The starting design is a helical minibinder of 72 residues, set against a response regulator receiver domain-containing protein from Algoriphagus.

Target sequence: MVKRPLIYIIDDDQIVLLLHKLQVTKQQLSEQLLVFSDPKIALESILSLPNENQRLLIFLDINMPEMNGWEFLELLEKQNLHVDIKVILVTSSLSISDKKKATESDLVIDFWEKPMEPVNVIQLKDQLGDWLLGK

Starting binder: HEEEEPEEDVEEIREALRDLFREYVRALKENGERADADAFFDAYEDILEEKGDDPRFLRVFYEVYLDIIAEQ

This is the structural model for those sequences.
Amino acid sequence: MVKRPLIYIIDDDQIVLLLHKLQVTKQQLSEQLLVFSDPKIALESILSLPNENQRLLIFLDINMPEMNGWEFLELLEKQNLHVDIKVILVTSSLSISDKKKATESDLVIDFWEKPMEPVNVIQLKDQLGDWLLGK
Amino acid sequence: HEEEEPEEDVEEIREALRDLFREYVRALKENGERADADAFFDAYEDILEEKGDDPRFLRVFYEVYLDIIAEQ
């Protein structure tokens, strides 16, 4: 089997998780997809991944109770993992301050408004190209 | 007229969903239940999966869902 990136969808809203799972699956972005309503559980899952030759694409909500998306990113960046991680921030409202803050993270490659749209995923596939194919 | 412009079809879907969600929320409240994401997931998961390849429906569903839960 070709080894492709693992995909995580992290959002505390079950409707959002379903909508985004459907979109990711529809566009065949994923062979390995996990959804998490709790960012702490998602972080624990990432920490258990092998530290070699693993690619991870994360669709991350910002506004979550207890641990927001910014706190999740900060914790993730401190881990010094050897996993190749790319993050798409997905939020209910695009704000200038959030967009500026997103550009300060080396992991974040884009910033989308909910819900994820087919055009977003199609453009992402084109942008990432061989990275998504495990090449 | 059955051949409508796409924007008019979207607005018809939006108004139909708004009416549907308001009735559902009213029923939830009458039973002492919360109108939250879990309630909507339980009620509409099958419809969302059935229409999962129609991005206009999914977008309008989410927009109306957000409006309704913000009213609560």

From the binder's second helix, F40 rests on target I15, while F41, E45 and L48 gather around target L18. Loop residue D53 meets target K26. From the third helix, P55, L58 and F61 touch target P118, L19 and I15 respectively, Y62 lies against target V16, L19, K114 and P115, and Y65 touches target I15 and hydrogen-bonds to target D13.

Every structure and effect on binding here is computed by a model rather than measured. Each variant is compared with its parent, the best design up to that point.

## Variant 1

Problem: What does F41->W + F61->Y do to the binder?

Solution: It is expected to hurt badly. The phenylalanines touch target L18 and I15 respectively, and the model cannot place the variant reliably. Extra bulk or polarity may fit this hydrophobic patch poorly.

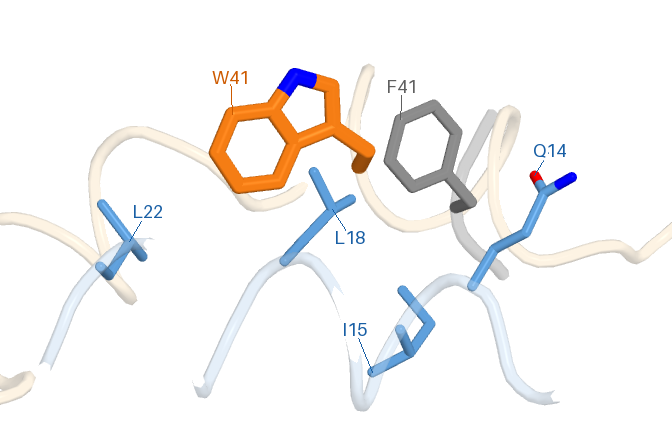
F41->W near target Q14, I15, L18 and L22, with the old side chain gray, the new one orange and target residues blue. Here and below, any dashes link polar atoms that lie close in one sampled model; the text counts only contacts that most of the models share.

## Variant 2

Problem: How does L48->Y + D53->M fare?

Solution: It comes out far behind in the prediction, with no dependable placement. Tyrosine may crowd target L18, and methionine removes a negative charge beside target K26.

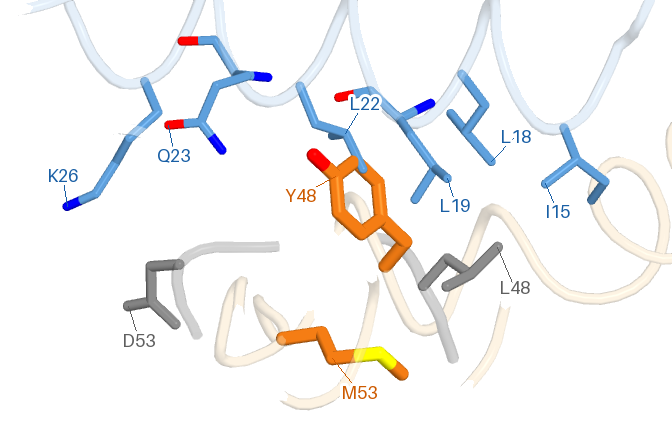
L48->Y + D53->M laid onto the parent's pose, near target L18, L19, L22 and K26.

## Variant 3

Problem: What follows from F40->V + E49->Y + Y65->V?

Solution: The variant is much less likely to bind, by the model, and its position is uncertain. E49 only grazes the target, so likelier causes are the loss of two rings on target I15 and of the hydroxyl that bonds to target D13.

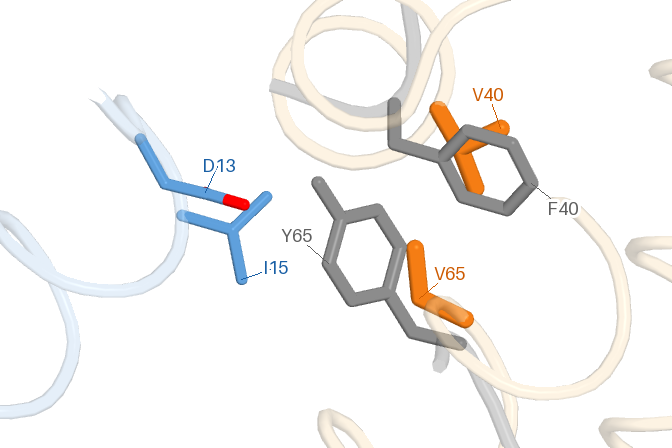
Y65->V + F40->V laid onto the parent's pose, beside target D13 and I15.

## Variant 4

Problem: What is the effect of D36->T + I69->R?

Solution: The pair is expected to help greatly, and this becomes the parent. Loop position 36 has no lasting contact either way, while R69 on the third helix now brushes target D13. Binder F40 also gains target L18, and binder P55 gains target E117. Both substitutions make the binder less negative, which may suit acidic target D12 and D13.

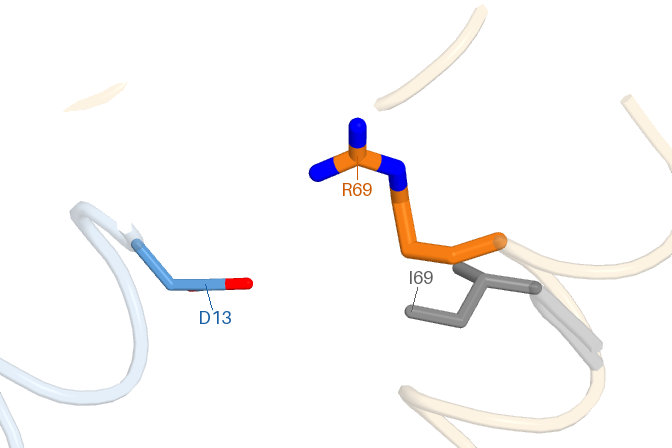
I69->R beside target D13.

## Variant 5

Problem: How does L48->F + E49->Y + Y65->H compare?

Solution: It is expected to be a weaker binder. F48 gives up target L18, and Y49 loses packing on target L22 and a backbone hydrogen bond to target K26. H65 keeps the tyrosine's contacts, so the cost may lie in the second helix.

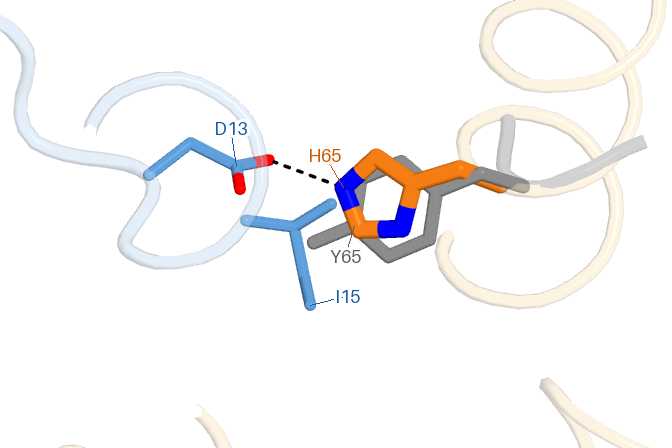
Y65->H beside target D13 and I15.

## Variant 6

Problem: What happens with A37->S + Y44->F?

Solution: The pair is predicted to stabilize the complex and is carried forward. Y44 has no steady contact, whereas F44 settles against target I15 and L18, plausibly because a ring without a hydroxyl suits these greasy residues. S37 touches target Q14 more lightly than alanine does. Nearby, binder L48 gains target L19 and binder F40 loses its contacts.

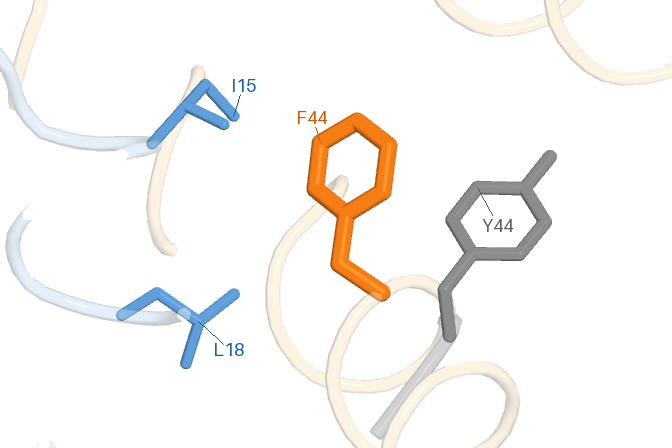
Y44->F beside target I15 and L18.

## Variant 7

Problem: Where does E45->G + P55->A + Y65->S land?

Solution: It comes out behind in the prediction. S65 loses the hydrogen bond to target D13, and G45 gives up most of the contact with target L18 and L22; glycine may also loosen the helix. Closer contact between A55 and target E117 apparently does not compensate.

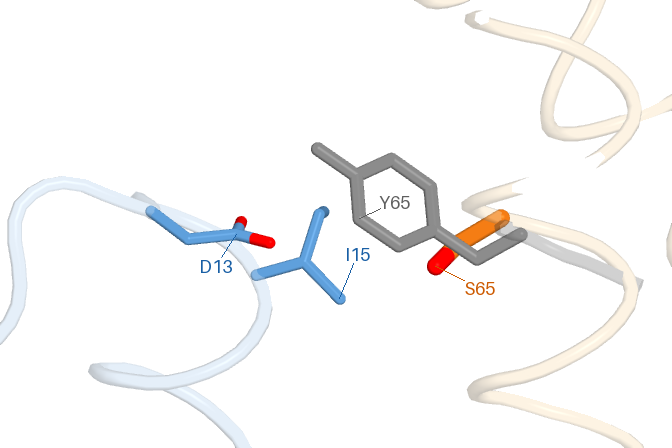
Y65->S beside target D13 and I15.

## Variant 8

Problem: What comes of R18->Q + F41->A + G52->A?

Solution: This variant is more likely to bind, by the model, and becomes the parent. A41 keeps target Q14 but releases target I15 and L18, while binder S37 gains a hydrogen bond to the backbone of target Q14. Less bulk may let the helix reseat. Position 18 makes no steady contact, and A52 keeps glycine's backbone bond to target Q23, perhaps with a stiffer loop. No single substitution can be credited.

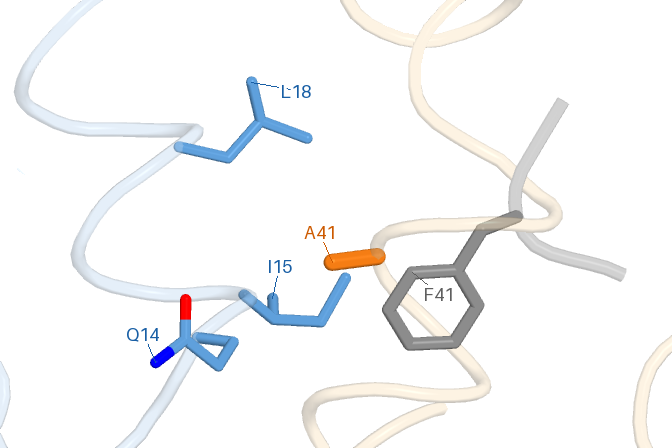
F41->A near target Q14, I15 and L18, with the old binder laid onto the new pose.

## Variant 9

Problem: What does E2->M + V10->E do?

Solution: The prediction is about level, so the parent stays. Neither position holds the target before or after, although binder R59 loses its salt bridge to target E117.

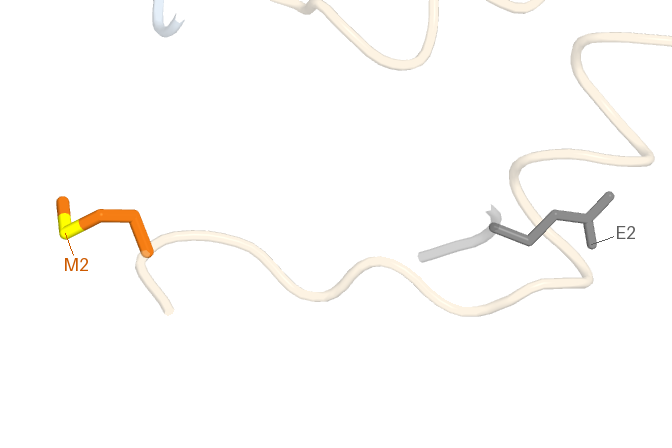
E2->M, with the old binder laid onto the new pose and no target residue nearby.

## Variant 10

Problem: How does P55->A + Y65->S fare?

Solution: It is predicted to destabilize the complex. A55 trades target P118 for E117, while S65 loses target D13 and only skims target I15. Serine has a hydroxyl but seems too short to stand in for tyrosine.

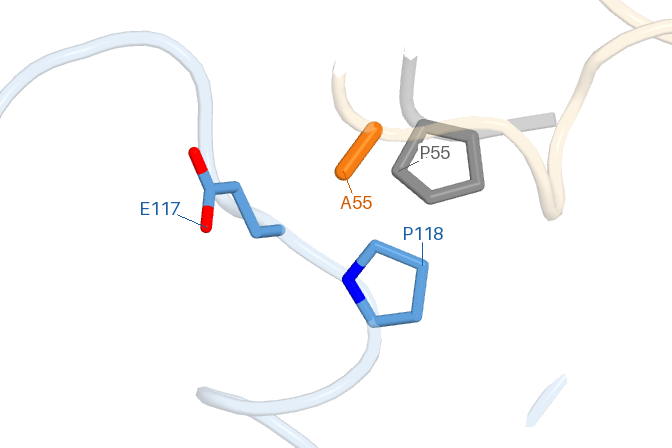
P55->A beside target E117 and P118.

## Variant 11

Problem: What about A41->V + P55->A?

Solution: It roughly ties with the parent in the prediction and is not kept. V41 adds contact with target I15 and L18, while A55 loosens on target P118. Unless these effects cancel, Y65->S is the likelier cost in the previous variant.

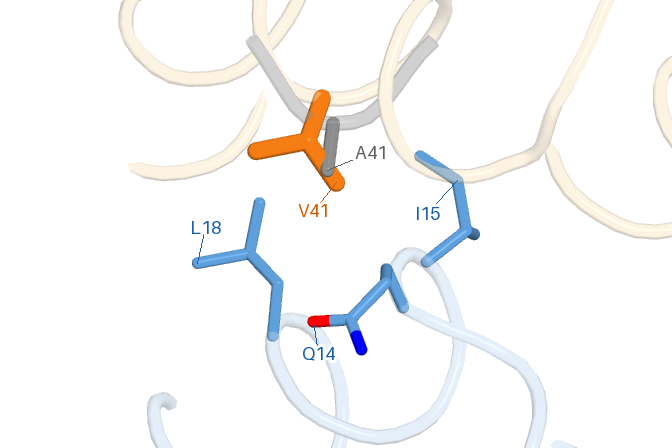
A41->V beside target Q14, I15 and L18.

## Variant 12

Problem: What follows from A27->K + D38->A?

Solution: Little change in binding is expected. Position 27 stays off the interface, and A38 touches target Q14 as aspartate does, suggesting that this contact needs no charge.

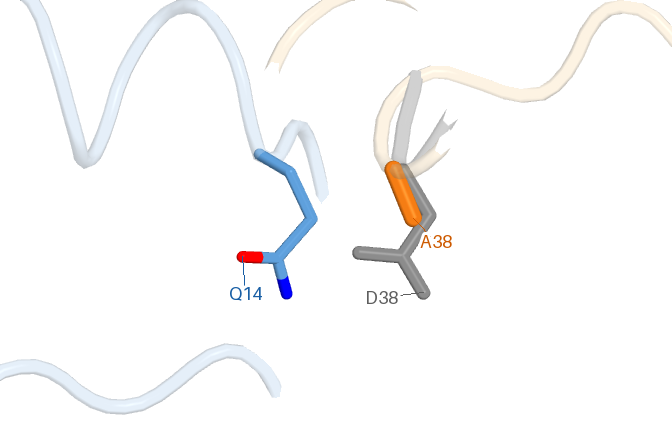
D38->A beside target Q14.

## Variant 13

Problem: How does A41->V + D67->Q compare?

Solution: By the model, it is about as likely to bind. Valine again reaches target I15 and L18 without evident benefit, and position 67 has no steady contact in either form.

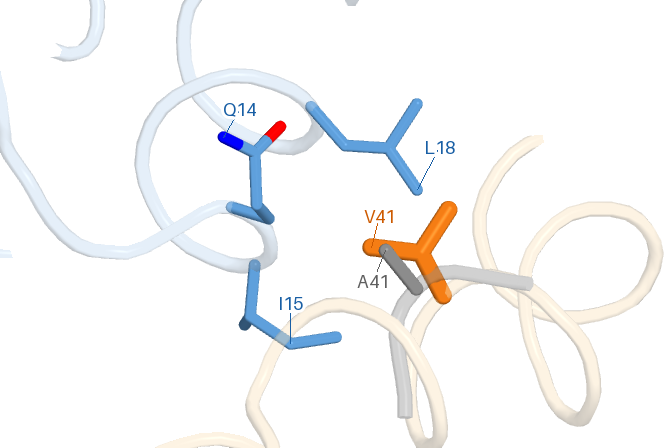
A41->V near target Q14, I15 and L18.

## Variant 14

Problem: What is the effect of E45->G + Y65->S?

Solution: The pair is expected to hurt. G45 nearly leaves target L18, and S65 loses its bond to target D13 and most of its hold on target I15. All three variants with S65 fall behind, which implicates it without isolating it.

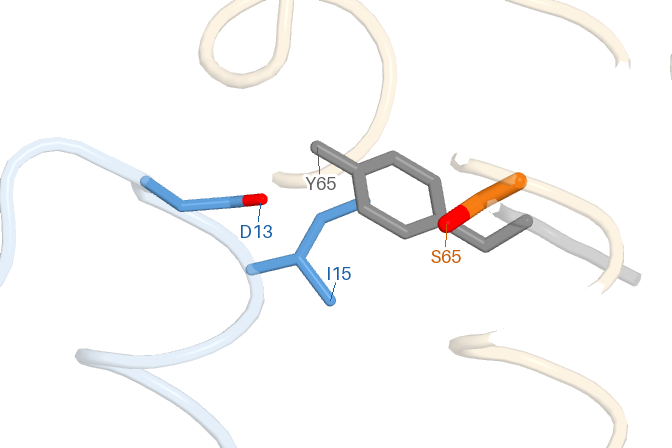
Y65->S near target D13 and I15.

## Variant 15

Problem: Where does H1->S + A41->V land?

Solution: It comes out about even in the prediction. The binder's first residue stays free of the target, and valine's added contacts with target I15 and L18 again bring no clear gain.

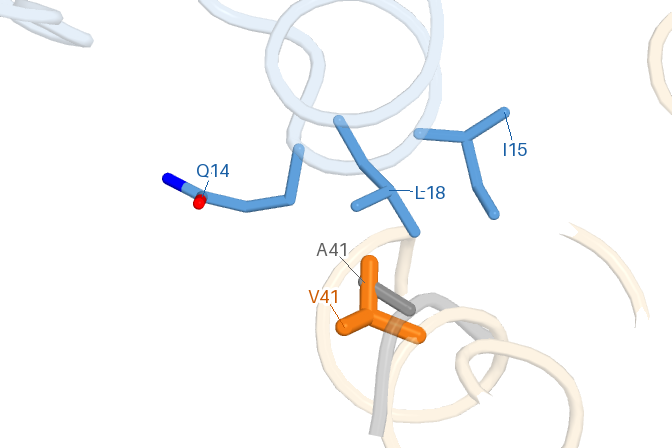
A41->V with target Q14, I15 and L18.

## Variant 16

Problem: What happens with E15->R + A41->V + I68->V?

Solution: Predicted binding hardly moves. Binder positions 15 and 68 form no lasting contacts, and V41 repeats its extra packing, so alanine and valine look interchangeable there.

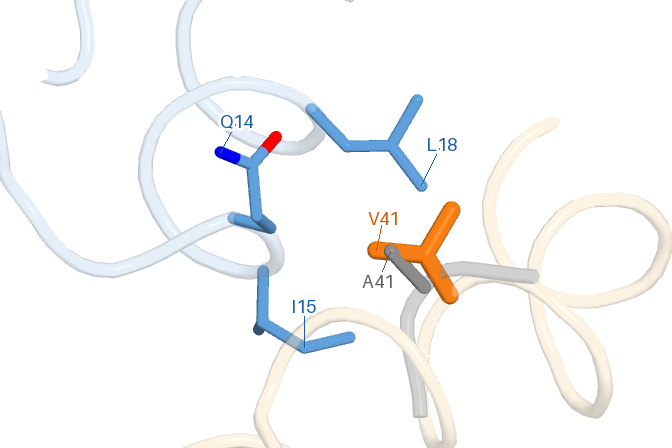
A41->V alongside target Q14, I15 and L18.

## Variant 17

Problem: What comes of T36->D + S37->A?

Solution: Restoring these starting residues is expected to give a weaker binder. A37 still touches target D13 and Q14 but lacks the hydroxyl for bonding to the latter's backbone. D36 makes no steady contact, though its charge may repel target D12 and D13.

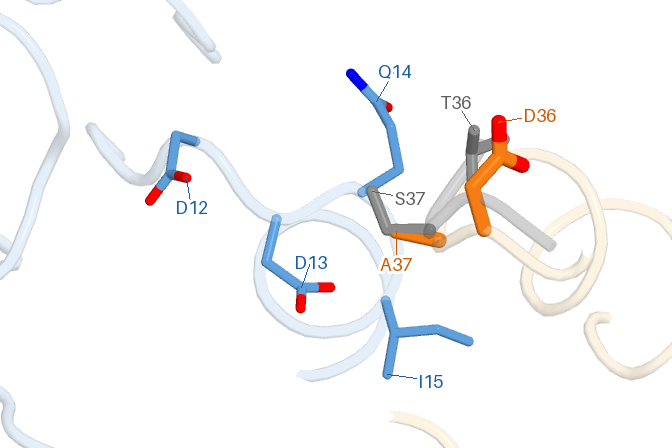
S37->A + T36->D near target D12, D13, Q14 and I15.

## Variant 18

Problem: How does L48->W + Y62->V fare?

Solution: It is predicted to destabilize the complex severely, leaving no trustworthy pose. In the parent, L48 sits on target L18 and L19, and Y62 spans target V16, L19, K114 and P115. Tryptophan may overfill the first site and valine underfill the second.

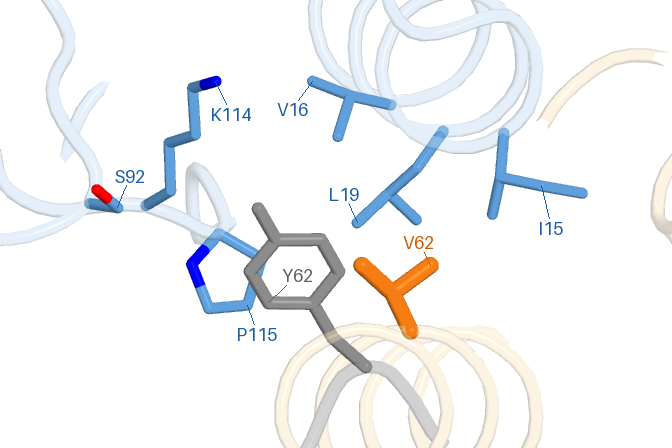
Y62->V near target V16, L19, K114 and P115.

## Variant 19

Problem: What does L48->E + A52->W do?

Solution: It falls far behind in the prediction. E48 loses target L18 and L19, probably because a charge is ill suited to these leucines. W52 gains target L19, L22 and K26, but the binder shifts and its S37 loses target D13 and Q14.

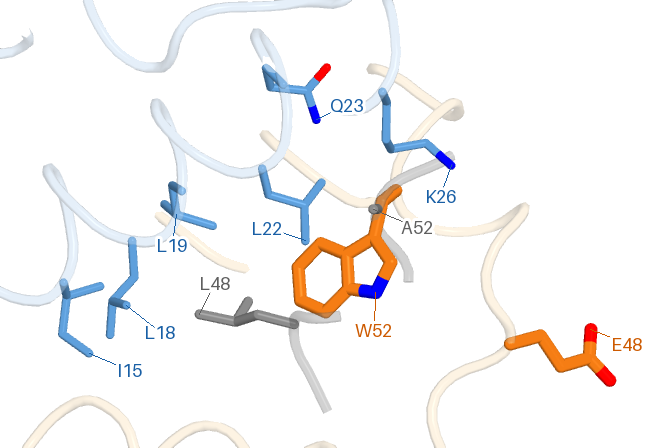
A52->W + L48->E near target L18, L19, L22, Q23 and K26.

## What the predictions favor

The best design is variant 8, predicted to be far ahead of the start. It carries R18->Q + D36->T + S at position 37 (A37->S) + F41->A + Y44->F + G52->A + I69->R.

Final binder: HEEEEPEEDVEEIREALQDLFREYVRALKENGERATSDAFADAFEDILEEKADDPRFLRVFYEVYLDIRAEQ

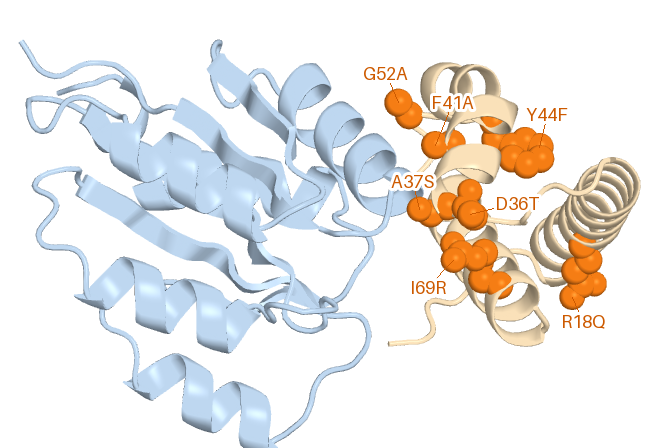
The final complex, with the target pale blue, the binder pale orange and side chains that differ from the start as orange spheres.

The predictions favor hydrophobic cover for target I15, V16, L18 and L19, supplied by aromatic F40, F61, Y62 and Y65 and medium-sized L48 on the binder. Polar partners surround this patch: binder Y65 and R69 engage target D13, binder S37 bonds to the backbone of target Q14, and binder D53 and R59 form salt bridges with target K26 and E117 respectively. Alanine or valine is enough at binder position 41.

Because substitutions come in groups, their individual roles are inferred. The predictions argue against shrinking the binder's Y62 or Y65, putting a ring or a charge at 48, placing glycine at 45, and restoring the acid at 36 while removing the hydroxyl at 37.